# An antibody against a YbaB/EbfC family protein

A glutamate on a strand of the target, a YbaB/EbfC family nucleoid-associated protein from candidate-phyla bacteria, offers the antibody both its backbone and its charged side chain. The structures described here are computational predictions, and every outcome is calculated from their interfaces rather than measured.

Target sequence: MFDKAKKMWQAQSTAKRVQKELRELEFEGVELGGKVRVVVNGEQKVQTIDIAEELLTPSEKESLERFLKQAITSAITKSQQAAAQKMKSVAGELGLNI

Starting antibody Fv: VH: EVQLVESGAEVKKPGSSVKVSCKASGDTFNSFAISWVRQAPGQGLEWMGGIITFLDTVNYAQKFQGRVTITADESTSTAYMELSSLRSEDTAVYYCARARLLQSGGEFLYNALYVWGQGTTVTVSS VL: QSALTQPASVSGSLGQSVTISCTGSSSDIGDLNYVSWYQQHPGKAPNLMIYDTTRQSGVSNRFSGSKSGNTASLTISGLQAEDEADYYCSSPVGGNRLVFGGGTKLTVL

Predicted complex (target, then binder):
Amino acid sequence: MFDKAKKMWQAQSTAKRVQKELRELEFEGVELGGKVRVVVNGEQKVQTIDIAEELLTPSEKESLERFLKQAITSAITKSQQAAAQKMKSVAGELGLNI
Amino acid sequence: EVQLVESGAEVKKPGSSVKVSCKASGDTFNSFAISWVRQAPGQGLEWMGGIITFLDTVNYAQKFQGRVTITADESTSTAYMELSSLRSEDTAVYYCARARLLQSGGEFLYNALYVWGQGTTVTVSS
Amino acid sequence: QSALTQPASVSGSLGQSVTISCTGSSSDIGDLNYVSWYQQHPGKAPNLMIYDTTRQSGVSNRFSGSKSGNTASLTISGLQAEDEADYYCSSPVGGNRLVFGGGTKLTVL
């Protein structure tokens, strides 16, 4: 019997459970004191985007584009860190070296 | 889709306790975040507390601290809310609801309640 | 009193628009972020309509959420008879808590 094959199957089942748990978590990226705000979930799916109305003019286009990219990147980074930390903790529990 | 089914209506005497159950169905995972919200007749919604099973976290509204106990059994996907030392003003409908969780400042906050149980009527009378 | 203040009632005629406000009443709330809106018909559980400014699946585009500073607003356009219900806002607050507004009864004339 392959002990490695059993551990791989357990890891796949646990990963699916962890993915479902991450779906319930949300992570924000905030710029310009809250004038640009993005929320993603633990699967990096965008939940909300909030842009202050004062940034919705032609003169603010470059500023909006820059800070929106920064807010999205920040939210996604937090989501990826949480997913990685959760998978590392679970892999340790299963005795897997990942 | 996730559904929340609560236990049946209860009639209680002052000074006793009530324990309401909230079972999640239509989903195969055992981890959840549940809030408890009550509504007295003709009154608004009042958050009582919540539990996040996969973070081993329980939180209570200050008004209910010391009288409410929230627990969960992950093996049956069931949350429980027990309210002790009942008084007539505890007559209400008790809802469980599934919460989104927002990470802010290194902690998770209860946010939007996006799935609700049907409510459990608890009547406290002498 | 609730830390979130809503008008006790609002009314509007069929086909018109109505706006329900939700205002933070303490410095601990500050600017409102991630306000949620719930609709509750008599004898029924509340139903999440709006998370922040995003309509939930199955919610008509007649419902919209907005916010400015410490005030959030739910606007319902093209009022229909079935919109007659109680409406609540909620917001996360410090200490890992959630608070609700006092609720607003919408009457459709």

Numbering is sequential along each chain, not by an antibody scheme. The glutamate is target E26. At the start, heavy-chain L101 and Q103 in CDR-H3 form backbone hydrogen bonds with it, between the hydrophobic target residues L25 and F27. Heavy-chain CDR-H1 meets the target helix at K20 and E21, while the light chain reaches target E28, R37, V39 and D50.

## The helix and the adjoining strand

What happens when heavy-chain F29S and A112R are made together?

Result: The variant ranks higher than the start, and both mutations are carried forward. Heavy-chain S29 rests against target K20, as the phenylalanine does. Heavy-chain R112 forms a salt bridge with target E26, where alanine has no steady contact. Heavy-chain F54 also gains contact with target E21, while light-chain Y51 loses its hold on E26. The new charge pair is a plausible cause, but the two mutations are not separated.

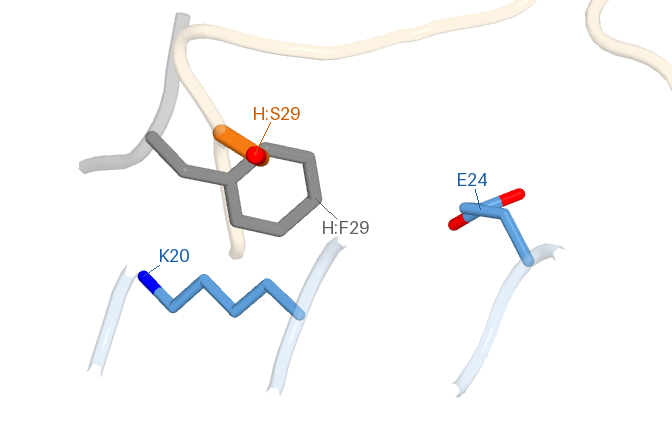
Heavy-chain F29S beside target K20 and E24, with the old side chain in gray, the new one in orange and target residues in blue. In every panel, a dashed line is a polar contact in that particular model; a bond that most other predictions lack is treated as absent in the text.

How does heavy-chain L101K fare?

Result: Predicted binding is far weaker. The leucine lies against target L25 while its backbone pairs with target E24 and E26. With lysine, the antibody cannot be placed reliably. A charge is probably costly so close to a hydrophobic side chain.

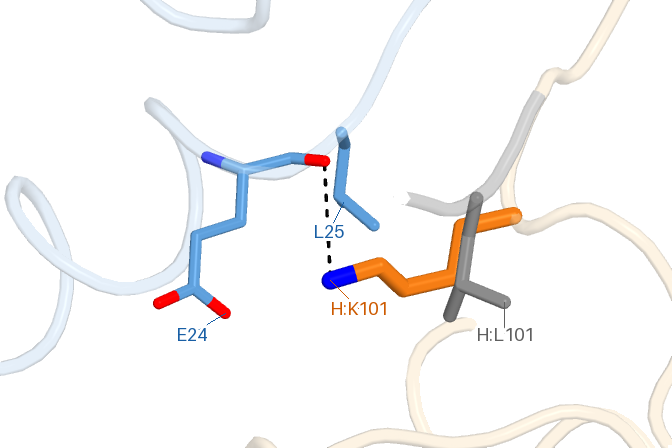
Heavy-chain L101K with target E24 and L25.

What do heavy-chain R98K and L102W do?

Result: Computed binding goes down sharply. In the best design so far, heavy-chain R98 forms a salt bridge with target E24, and heavy-chain L102 touches target E26 and F27. The variant yields no trustworthy arrangement. Tryptophan may be too bulky beside the strand, although the lysine could contribute.

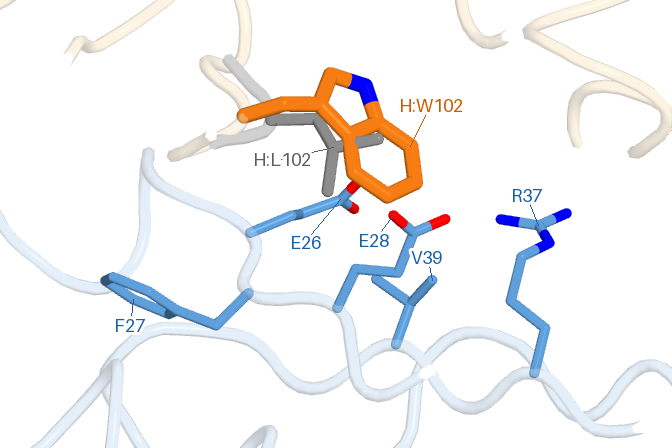
Heavy-chain L102W with target E26, F27, E28, R37 and V39.

## CDR-H3 and the hydrophobic patch

What is the effect of heavy-chain F108L with N111D?

Result: The pair is predicted to be strongly deleterious. Beforehand, heavy-chain F108 sits against target L25 and heavy-chain N111 grazes target E26; afterward, the complex is too uncertain to read. Losing the ring could weaken packing, and aspartate could repel E26.

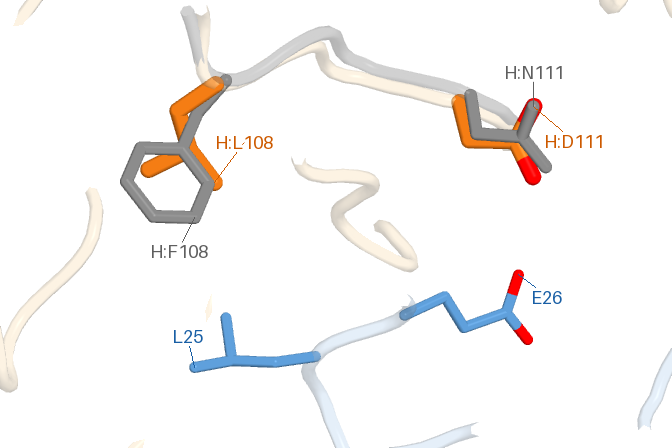
Heavy-chain F108L and N111D with target L25 and E26.

How do heavy-chain R98L and F108Y change the design?

Result: They are predicted to improve binding, giving a new best design so far. Heavy-chain L98 gives up the arginine's salt bridge to target E24 and has no steady contact of its own. Heavy-chain Y108 covers target F27 as well as L25. Broader hydrophobic contact might help, but this variant alone cannot assign the credit.

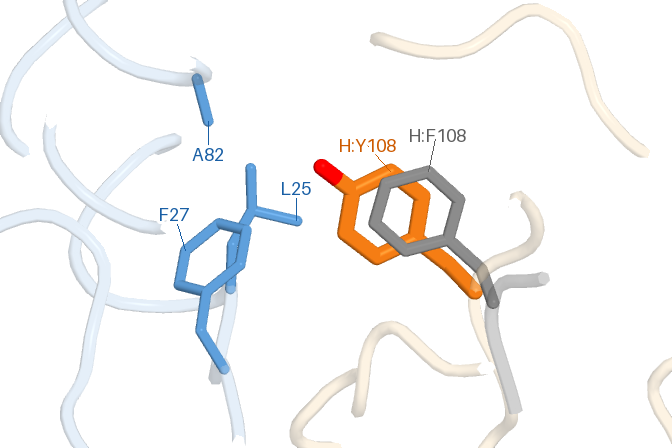
Heavy-chain F108Y with target L25, F27 and A82.

What follows from heavy-chain Y108F together with R112K?

Result: This variant ranks far lower. The ring at heavy-chain 108 still covers target L25 and F27. Heavy-chain K112, however, only brushes target E26 and Q47, where arginine makes a salt bridge and a hydrogen bond, respectively. Light-chain N33 and Y51 also lose their packing against target R37 and T48. Lysine keeps the charge but may lack the reach and hydrogen-bonding geometry of arginine.

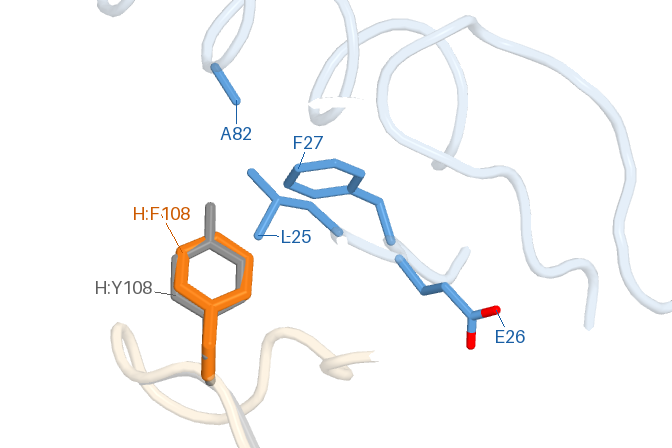
Heavy-chain Y108F with target L25, E26, F27 and A82.

What about heavy-chain S31G and L102Q?

Result: Together they are predicted to impair binding severely. Heavy-chain S31 normally hydrogen-bonds to target E21, and heavy-chain L102 leans on target E26. No dependable binding position emerges for the variant. Either the lost hydroxyl or the more polar side chain at 102 could be responsible.

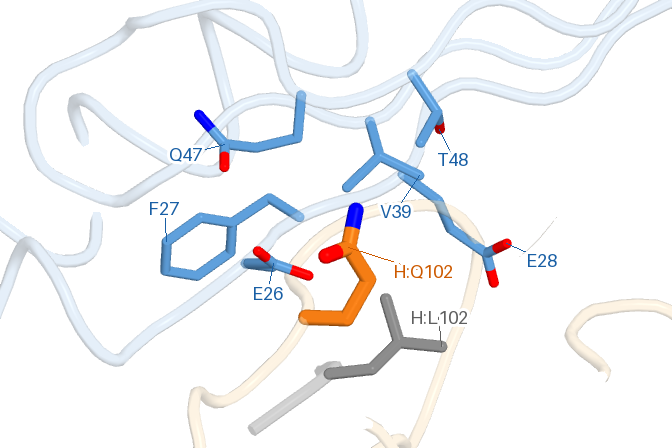
Heavy-chain L102Q, overlaid on the earlier design's pose, with target E26, F27, E28, V39, Q47 and T48.

What does heavy-chain Y108F do alone?

Result: Computed binding goes up, and the mutation is kept. Both rings contact target L25 and F27, so the contacts do not explain the preference, though a hydroxyl may suit this nonpolar patch less well. The comparison points to heavy-chain R112K as the harmful partner in the earlier pair. It also credits heavy-chain R98L, now the only difference from the lower-ranked first variant, for reasons the contacts leave unclear.

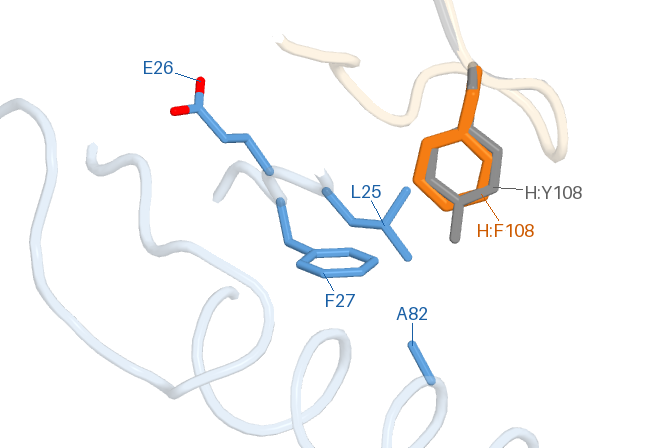
Heavy-chain Y108F with target L25, E26, F27 and A82.

How does the design respond to heavy-chain F108R and Y114S?

Result: Predicted binding becomes much weaker. The mutations remove the ring that covers target L25 and F27 and the tyrosine that hydrogen-bonds to target E24, and the antibody's placement becomes uncertain. Arginine is probably a poor match for the patch, and serine may be too short to reach E24.

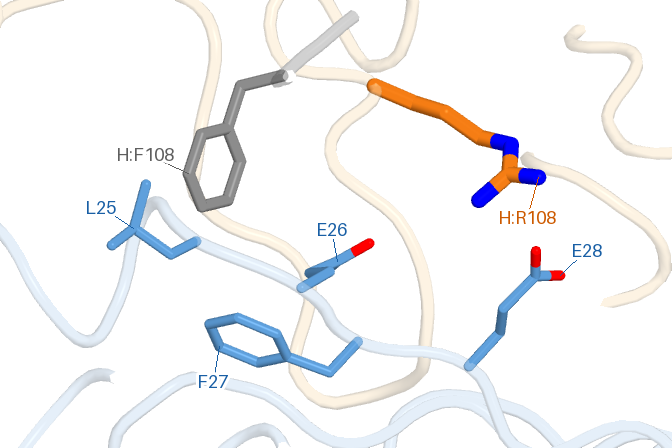
Heavy-chain F108R, overlaid on the earlier design's pose, with target L25, E26, F27 and E28.

What happens with heavy-chain F108L by itself?

Result: It ranks far below the best design so far. Leucine only skims target L25 and loses target F27. Heavy-chain L102 picks up F27 and heavy-chain S104 gains a hydrogen bond to target E28, but these do not compensate. Hydrophobicity alone seems insufficient, as spanning the patch appears to take a broad aromatic ring.

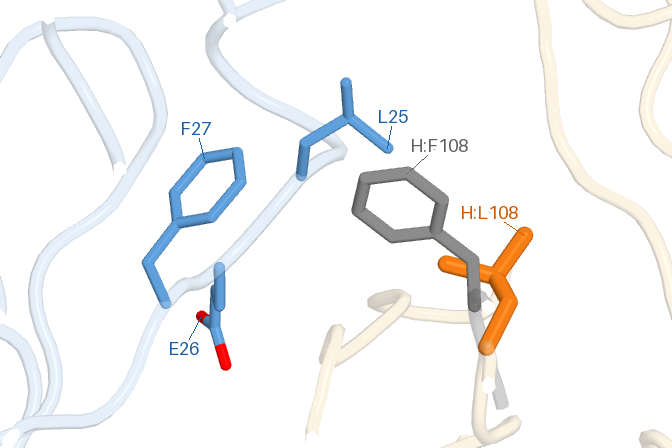
Heavy-chain F108L with target L25, E26 and F27.

## The glutamates of the helix

How does heavy-chain Y114D affect the design?

Result: The mutation is predicted to be highly deleterious. The tyrosine hydrogen-bonds to target E24, whereas the aspartate variant gives no reliable complex. A short, negative side chain is unlikely to replace that bond and may repel the glutamate.

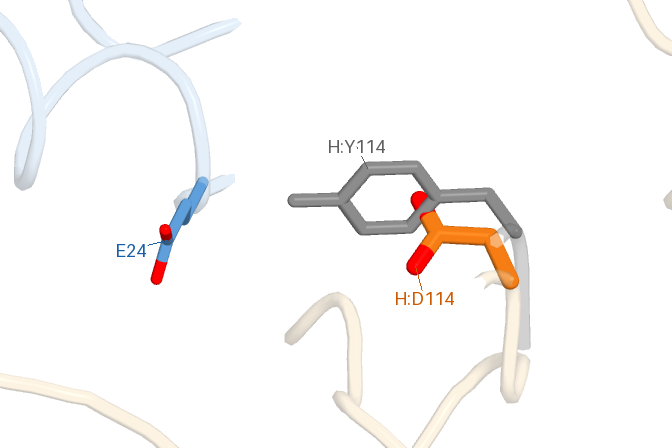
Heavy-chain Y114D with target E24.

What comes of pairing heavy-chain S31G with light-chain D31T?

Result: The pair is predicted to be about neutral and is not kept. Heavy-chain G31 loses the hydrogen bond to target E21 and retains only a glancing contact. Light-chain position 31 has no steady target contact either way. Unless the effects cancel, that hydrogen bond looks dispensable, which suggests heavy-chain L102Q drives the earlier drop with S31G.

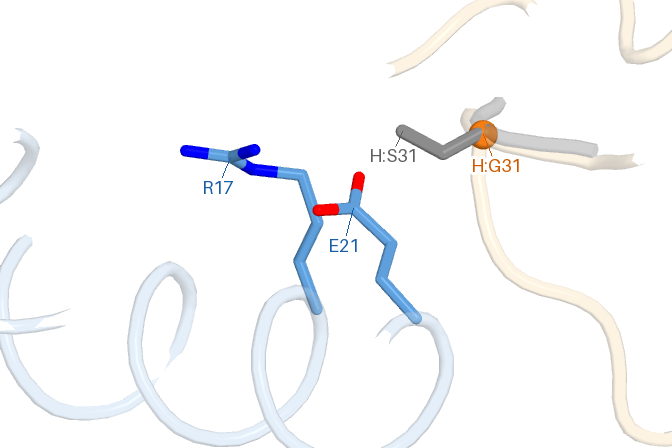
Heavy-chain S31G with target R17 and E21.

Where do heavy-chain R100K and N111F leave the design?

Result: Computed binding falls steeply. Heavy-chain K100 keeps the salt bridge to target E24 and adds a hydrogen bond to the backbone of target R23, but loses the arginine's contact with target E26. Heavy-chain F111, like asparagine, hardly meets E26. Elsewhere, heavy-chain L102 gains target F27, and light-chain Y34 no longer lies against target R37. The loop may shift unfavorably, through either mutation.

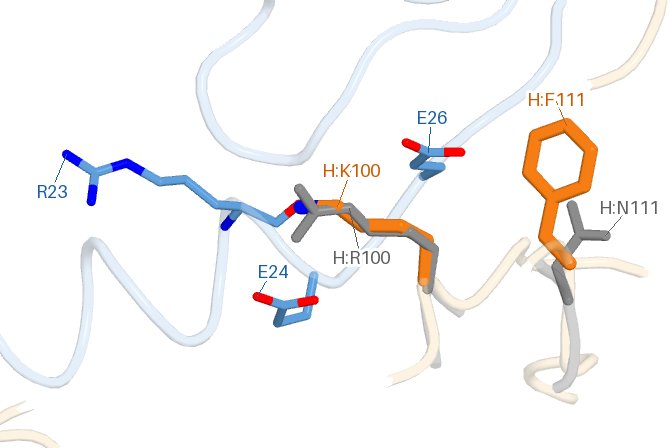
Heavy-chain R100K and N111F with target R23, E24 and E26.

## The light-chain face and the heavy-chain loops

What does light-chain Y51L do?

Result: It is predicted to impair binding greatly. This framework tyrosine rests on target T48, while leucine makes no steady contact. Light-chain Y34 also loses its hydrogen bond to target R37 and its contact with target V39. New contacts, from light-chain T54 to target T48 and from heavy-chain L102 to target F27 and E28, do not make up the difference. The tyrosine probably helps seat the light chain.

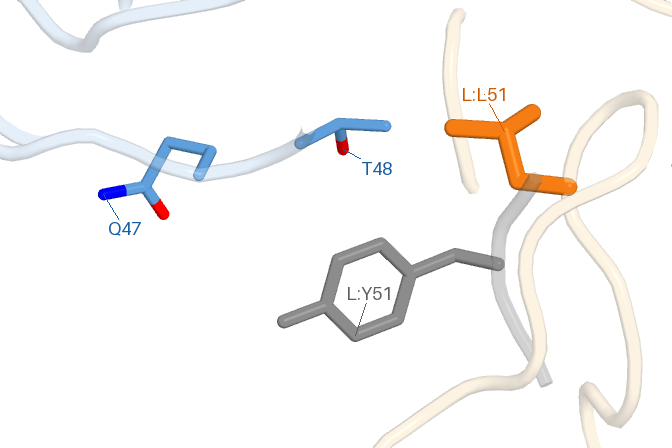
Light-chain Y51L with target Q47 and T48.

How do heavy-chain Y110F and Y114D fare together?

Result: The variant ranks much lower. Heavy-chain position 110 has no steady target contact before or after, and heavy-chain D114 loses the hydrogen bond to target E24. Light-chain Y34 lets go of target R37 and V39, while heavy-chain L102 gains target F27 and E28. Y114D is harmful alone and could explain the drop, so little is learned about Y110F.

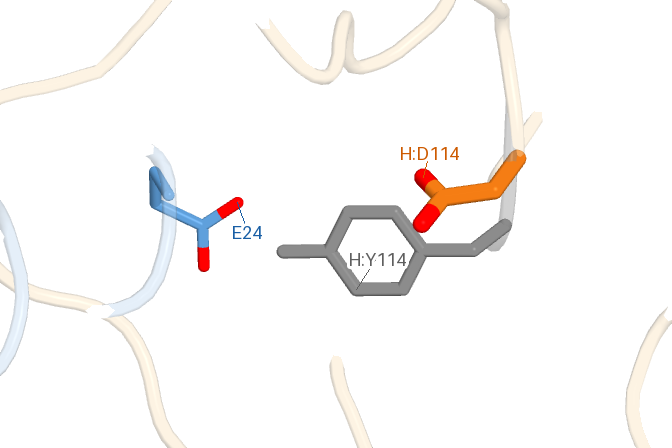
Heavy-chain Y114D with target E24.

What is the effect of heavy-chain D27T with L102N?

Result: Predicted binding is far weaker. Heavy-chain D27 ordinarily forms a salt bridge with target K20, and heavy-chain L102 lies against target E26. The variant's binding position is unresolved. Losing the charge pair, the nonpolar contact or both could account for this.

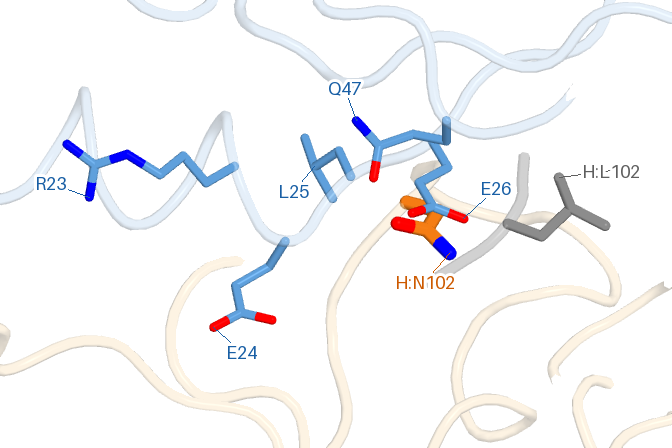
Heavy-chain L102N, overlaid on the earlier design's pose, with target R23, E24, L25, E26 and Q47.

## The whole interface

The best design overall carries heavy-chain F29S, R98L and A112R, with phenylalanine restored at heavy-chain 108. It ranks far higher than the start, and its interface is predicted with moderate confidence.

Final sequence: VH: EVQLVESGAEVKKPGSSVKVSCKASGDTSNSFAISWVRQAPGQGLEWMGGIITFLDTVNYAQKFQGRVTITADESTSTAYMELSSLRSEDTAVYYCALARLLQSGGEFLYNRLYVWGQGTTVTVSS VL: QSALTQPASVSGSLGQSVTISCTGSSSDIGDLNYVSWYQQHPGKAPNLMIYDTTRQSGVSNRFSGSKSGNTASLTISGLQAEDEADYYCSSPVGGNRLVFGGGTKLTVL

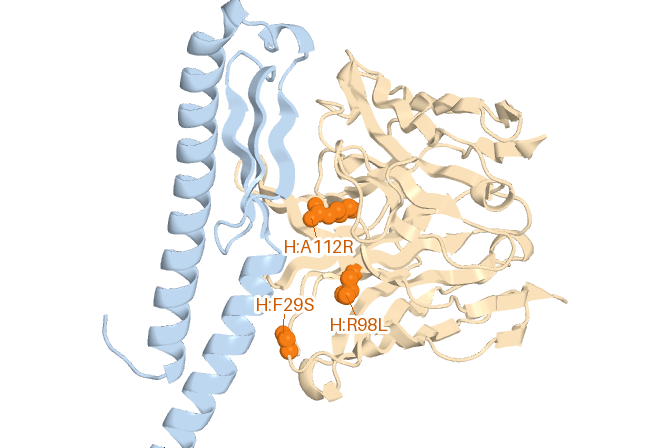
The whole final complex, with the target in pale blue, the antibody in pale orange and side chains that differ from the start as orange spheres.

The predictions favor a CDR-H3 that pairs its backbone with target E24 and E26 through heavy-chain L101 and Q103, and covers target L25 and F27 with phenylalanine at heavy-chain 108. The acidic side chains suit long hydrogen-bond donors: heavy-chain R112 for target E26, and heavy-chain Y114 and probably R100 for target E24. Leucine also appears preferable at heavy-chain 102, though it is changed only in pairs, and it outranks arginine at heavy-chain 98. Light-chain Y51 and Y34 supply aromatic contacts across target T48, R37 and V39.

The predictions disfavor lysine at heavy-chain 101 or 112, aspartate at heavy-chain 114, and leucine in place of the ring at heavy-chain 108 or light-chain 51. At this site, keeping a side chain's charge or hydrophobicity may not be enough when its shape and reach change.